# Editing a minibinder against a cyanobacterial DUF1822 protein

The target, a DUF1822 domain-containing protein from Cyanophyceae (possibly a single domain of it): MSAVTLTDRQIWDELAKLLAPINIDRIATQHLEACNYTIRGYWDSNNKFYEEIALIHPICADLIGRSIGTNLTNNHPNSDWIKLKILLKADLSASKKDLVNDEEDDEIGELTLILDTNLKVIDENWSIDLESPFVIAKIQPN

The starting design, a 66-residue minibinder: QLTEEEERIIEKAADELLEIIIETGIPHFRFKIGDTEFEFDYDGKNPSKIRAALLSAFRLFIRLAR

Co-folded model of the target and the binder:
Amino acid sequence: MSAVTLTDRQIWDELAKLLAPINIDRIATQHLEACNYTIRGYWDSNNKFYEEIALIHPICADLIGRSIGTNLTNNHPNSDWIKLKILLKADLSASKKDLVNDEEDDEIGELTLILDTNLKVIDENWSIDLESPFVIAKIQPN
Amino acid sequence: QLTEEEERIIEKAADELLEIIIETGIPHFRFKIGDTEFEFDYDGKNPSKIRAALLSAFRLFIRLAR
């Protein structure tokens, strides 16, 4: 066992522990409450526009991706950003007694949040399963 | 707000990554620590700026993790 390999593993393991905790339930709930569980203006993959997408709550949030980046090409020392990818699912824990063959998708969609150096949300991206029974879409046919 | 031990961890990690970034010379650099992905875009050769950016990114994410 080489000393370089052991040293590298020790530091990276310790750093991974420092980075691991994220209270995604708090972050997702705060964001969902701030928008009243409603997306205003949504273009789907077929280029159809929905004036309003309402998400049926309660909602569970799973953190499925986390990243941090910095862009020094324009020499801006505070251009760091955090990206959180969040899987949103219907919280069926109270009503799940009689779901036979419940491989049914409880997925609502994904929410990606971009946070700045003050940990404020500065951008969001929604990818919503419009066929989900927990999603109410107001289409704009006219 | 970081403890002395936490500061030592991020400084040592930044030093190790700095060596890799400088040795490869690639202006776009991605790596993963545990489940956390890091992305860097850098067009200069100033090691102290790279090191500072790494430390800033580690500190920022640790703030989020708390």

The site combines a greasy target helix, carrying Ile11, Trp12, Leu15, Leu18 and Leu19, with a strand running from Arg66 to Leu72. The binder's second strand pairs with that strand through backbone hydrogen bonds, while its first strand and two helices supply side-chain packing.

All structures and binding effects here are computed, and none has been tested experimentally. Each trial edits the binder and is compared with the baseline, the best design so far.

## 1. Is F31V a good idea or a bad idea for binding?

A bad idea; predicted binding drops. Phe31, on the binder's first strand, has no steady target contact. Val31 reaches the target's Leu6, and binder Ile50 picks up target Leu72. These gains don't explain the drop; perhaps the ring supports the binder's own fold.

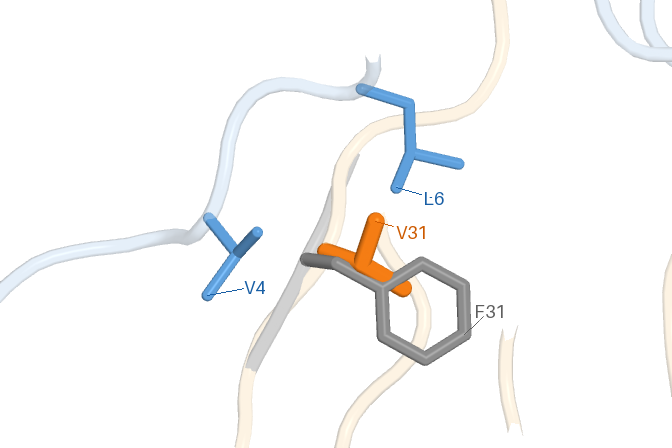
F31V near target Val4 and Leu6, with the old side chain gray, the new one orange and target residues blue. In every panel, a dashed line is a polar contact in that particular model; some don't hold up in repeat predictions, and the text doesn't count them.

## 2. Can I order K12E with I33V without worrying about losing binding?

Yes, binding is predicted to improve, and both edits join the baseline. Position 12, in the first helix, touches target Ile11 either way. On the first strand, the smaller Val33 keeps target Leu15 and Ala16, trading Trp12 and Leu19 for Leu6. Binder Glu16 also gains a salt bridge to target Arg9. The helix may sit more comfortably, but neither edit can claim the credit alone.

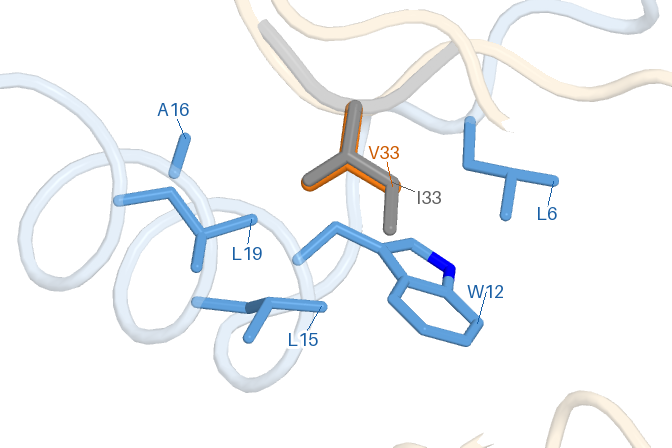
I33V with target Leu6, Trp12, Leu15, Ala16 and Leu19.

## 3. What verdict would you give Y42F with G44T?

Favorable; modeled binding goes up, and both are carried forward. Without its hydroxyl, the ring at second-strand position 42 keeps target Leu72 and adds Thr70. In the following loop, Thr44 touches Leu72 where glycine had no steady contact. Together they plausibly cover that leucine better.

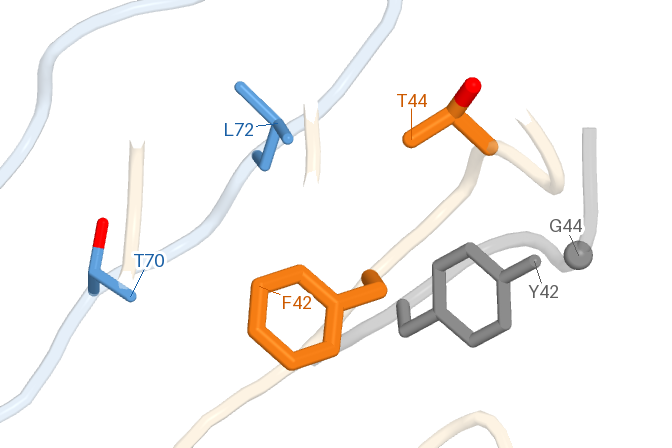
Y42F and G44T beside target Thr70 and Leu72.

## 4. F61A: good idea or bad idea?

A good idea; predicted affinity rises, and Ala61 enters the baseline. In the second helix, Phe61 touches target Leu19, Ile22, Arg66, Ile68 and Ile82. Alanine keeps only Leu19 and Ile68, and the binder's first strand loses contacts near the target's N-terminus.

Meanwhile, the first helix gains: binder Ile9 reaches target Ile11, Ala13 packs against target Trp12, and Glu16 hydrogen-bonds to that tryptophan. The bulky ring may have kept the partners from settling together.

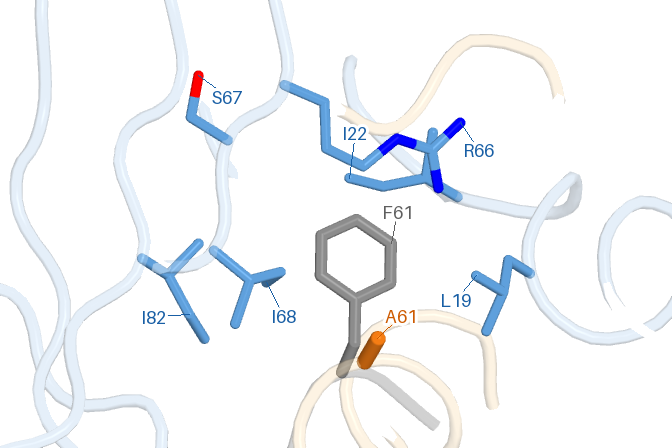
F61A among target Leu19, Ile22, Arg66, Ile68 and Ile82.

## 5. Can I order I26F with L60Y and keep binding?

No, predicted binding falls. Loop position 26 makes no steady contact with either side chain. In the second helix, Tyr60 keeps target Thr117 but exchanges Ile82 for Asp80, and binder Leu64 loses Ile82 too. Uncovering that hydrophobic residue is a plausible cost, though Phe26 could contribute.

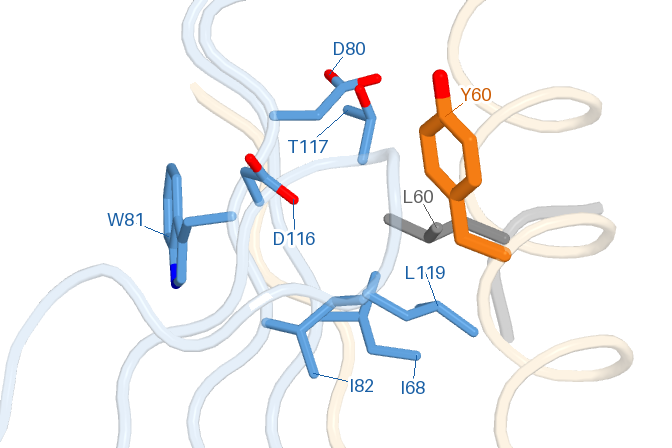
L60Y near target Asp80, Ile82 and Thr117.

## 6. What is the verdict on R30N with I62L?

Neutral; computed binding is flat. First-strand position 30 has no steady hold on the target before or after. In the second helix, Leu62 keeps isoleucine's contact with target Leu18 and adds Leu19. Either hydrophobic shape seems adequate, and the baseline stands.

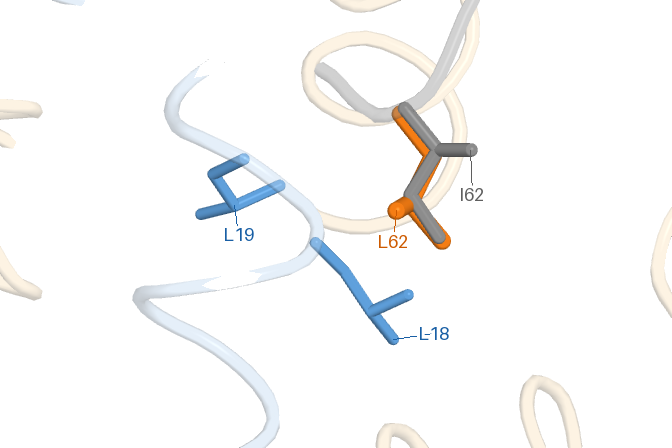
I62L against target Leu18 and Leu19.

## 7. Are H28V and D41K a good idea or a bad one?

Neither, really. Predicted binding holds steady. Position 28, on the first strand, stays out of steady contact. Lys41 preserves the second strand's backbone bonds to target Thr70 and Leu72 and adds a touch on Asn71. Those bonds need no particular charge, which may explain why reversal is tolerated.

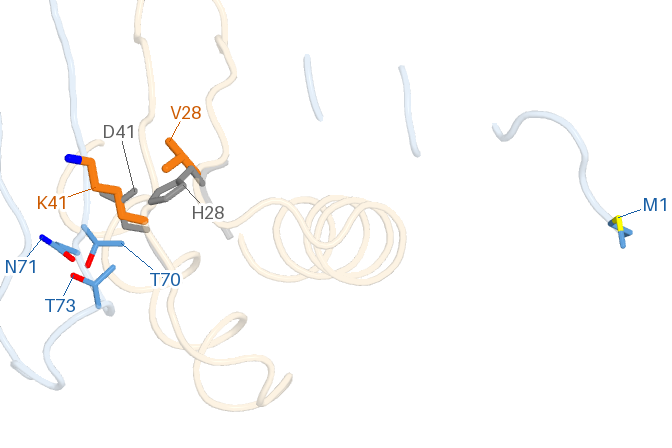
D41K and H28V with target Met1, Thr70, Asn71 and Thr73.

## 8. Can I order I9S with A61L without losing binding?

No, binding is expected to drop. Ile9, in the first helix, lies against target Ile11, Glu14, Leu15 and Leu18; small, polar serine only grazes Glu14. Leu61 adds target Ile82, but binder Ala13 and Glu16 lose their hold on Trp12. Lost hydrophobic cover at 9 and renewed bulk at 61 are both suspects.

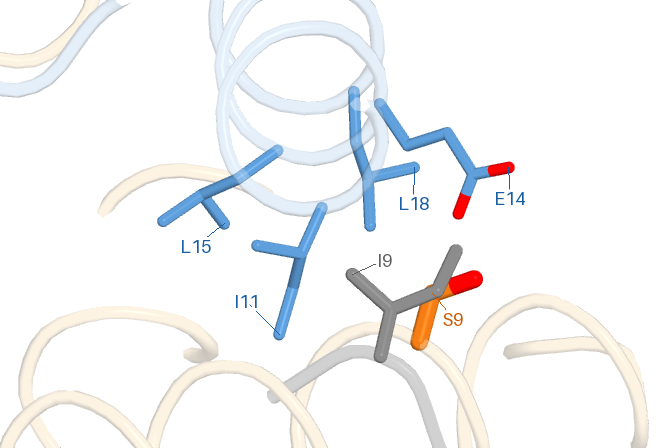
I9S facing target Ile11, Glu14, Leu15 and Leu18.

## 9. How would you judge E16K with E37L?

Neutral; modeled binding is unchanged. In the first helix, Lys16 turns a like-charge encounter with target Asp8 into a salt bridge, but gives up the hydrogen bond to Trp12, possibly an even trade. Leu37 keeps the second strand's backbone bonds to target Arg66 and Ile68 and adds Ser67.

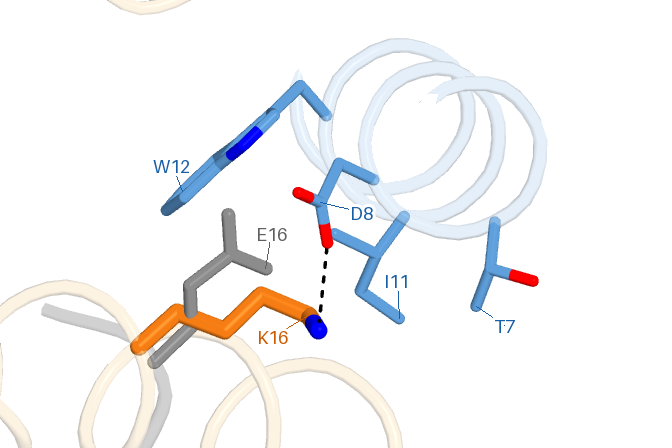
E16K near target Asp8 and Trp12.

## 10. E6Q with D41V: good idea or bad idea?

A bad idea; predicted binding weakens. First-helix Gln6 rests on target Leu18, as glutamate does. Val41 keeps the backbone pairing and adds target Asn71, much like the tolerated lysine. Both edits remove a negative charge, but the contacts offer no clear explanation.

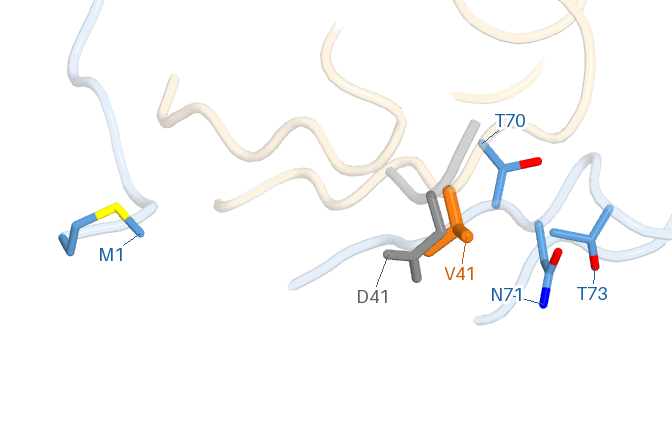
D41V with target Thr70, Asn71 and Thr73.

## 11. Can I order E39Q with R63V without worrying?

Yes, binding is predicted to hold steady. Gln39 retains the second strand's backbone bonds to target Ile68 and Thr70, and its packing against Trp81. In the second helix, Val63 loses arginine's hydrogen bond to the backbone of target Thr117 and just brushes Leu119. That bond appears dispensable.

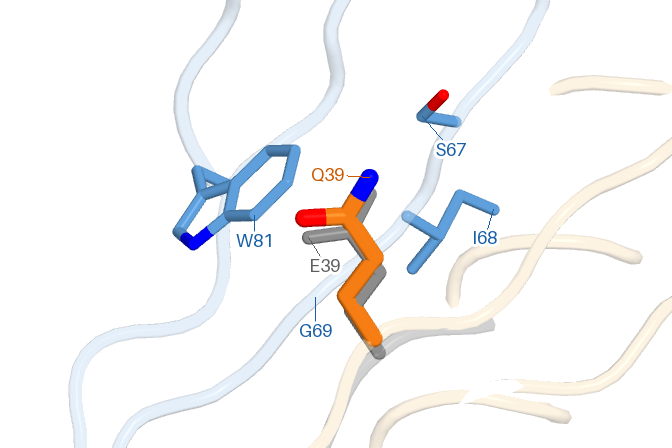
E39Q beside target Ile68, Gly69 and Trp81.

## 12. What verdict do H28T and D43N get?

Neutral; predicted binding stays level. Thr28, like histidine, finds no steady partner. In the loop, Asn43 leans on target Thr73 just as aspartate does, suggesting this contact needs no charge.

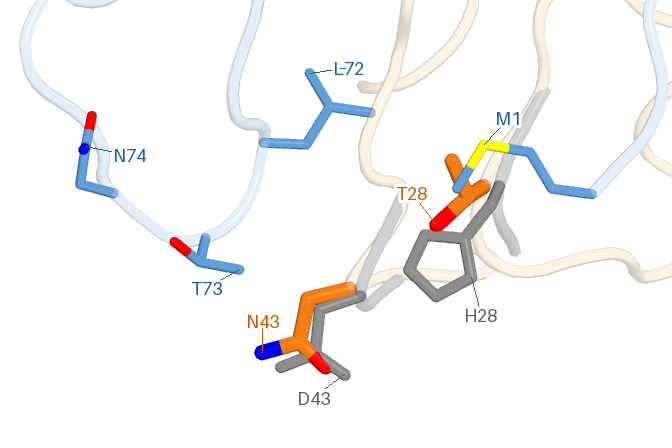
D43N and H28T with target Met1, Leu72, Thr73 and Asn74.

## 13. Is E37K a good idea or a bad idea?

Neither; computed binding is about the same. Lys37 keeps the backbone bonds to target Arg66 and Ile68 and touches Ser67. With glutamate, leucine and lysine all accommodated, this position seems to work mainly through its backbone.

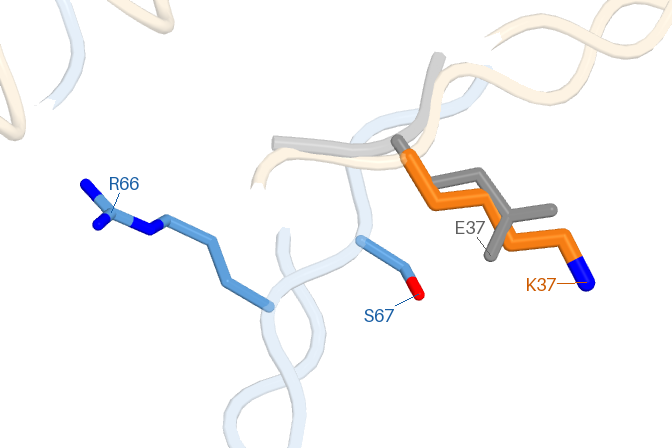
E37K beside target Arg66 and Ser67.

## 14. Can I order I9L with E16N and keep binding?

Yes, the prediction is that binding holds. Leu9 lets go of target Leu18 but still covers Ile11, Glu14 and Leu15, preserving hydrophobic packing that serine could not. Asn16 hydrogen-bonds to target Asp8 instead of Trp12, removing the like-charge pairing with no evident net gain.

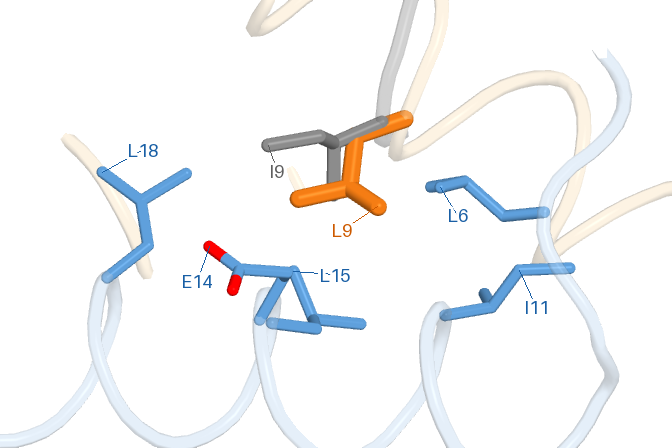
I9L against target Ile11, Glu14, Leu15 and Leu18.

## 15. What is your verdict on D43Q with T44G?

Neutral; modeled binding is flat. Gln43 maintains the loop's contact with target Thr73. Thr44 only skims target Leu72 in the current baseline, and glycine gives that up. This hints that Phe42 mattered more in trial 3, though it is never tested alone.

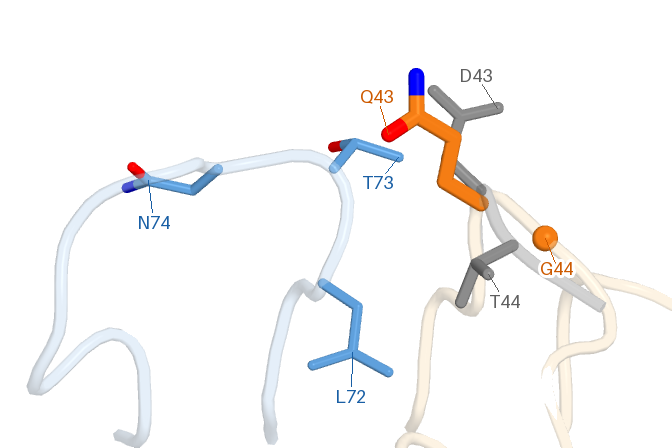
D43Q and T44G near target Leu72, Thr73 and Asn74.

## 16. F40V with F58Y: good idea or bad idea?

Neither, really; predicted affinity holds steady. On the second strand, the smaller Val40 still meets target Thr70. In the second helix, Tyr58 keeps target Leu15 but loses Trp12, and binder Glu16's hydrogen bond to Trp12 also disappears. The remaining packing apparently suffices.

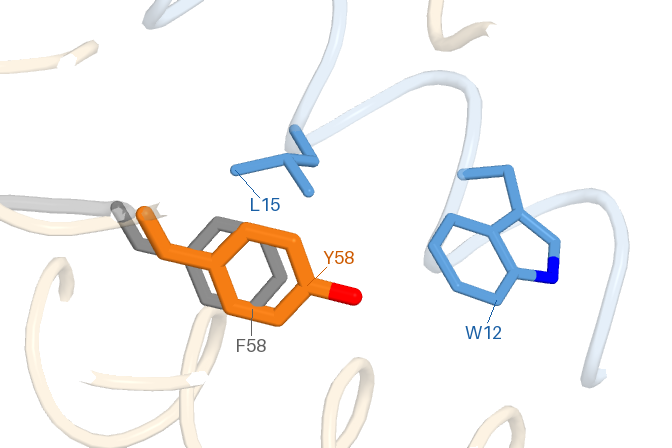
F58Y beside target Trp12 and Leu15.

## The resulting design

The best design is the baseline from trial 4, carrying K12E, I33V, Y42F, G44T and F61A. It is predicted to bind far better than the start, with a confidently modeled interface.

Its sequence: QLTEEEERIIEEAADELLEIIIETGIPHFRFKVGDTEFEFDFDTKNPSKIRAALLSAFRLAIRLAR

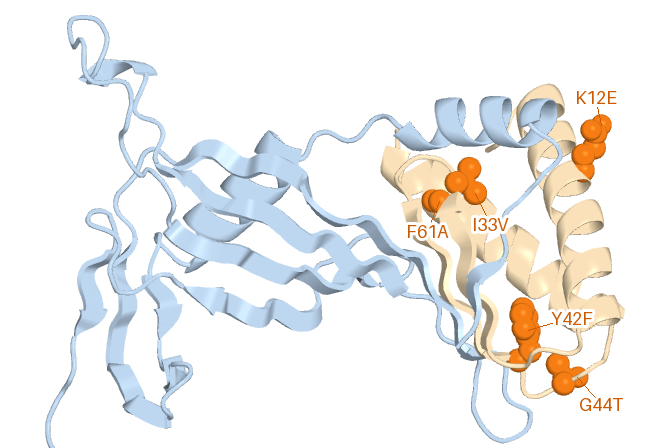
The final complex, with the target pale blue, the binder pale orange and side chains that differ from the start as orange spheres.

## What this target wants

The predictions favor hydrophobic cover for the target's helix: isoleucine or leucine at binder positions 9 and 62, valine at 33 and an aromatic ring at 58. Beside target Leu19 and Ile68, they favor a small residue at 61, where alanine beats phenylalanine despite touching less.

Along the target's strand, the models favor backbone pairing through binder positions 37, 39 and 41, with considerable side-chain freedom at 37. The best design covers target Leu72 with Phe42, and Ile82 with Leu60 and Leu64. Polar swaps at 16 and 43 make little predicted difference.

The predictions argue against valine in place of Phe31 and against three pairs whose members cannot be blamed separately: I9S with A61L, I26F with L60Y, and E6Q with D41V. Overall, they favor well-fitting hydrophobic side chains around an intact strand pairing over simply adding contacts.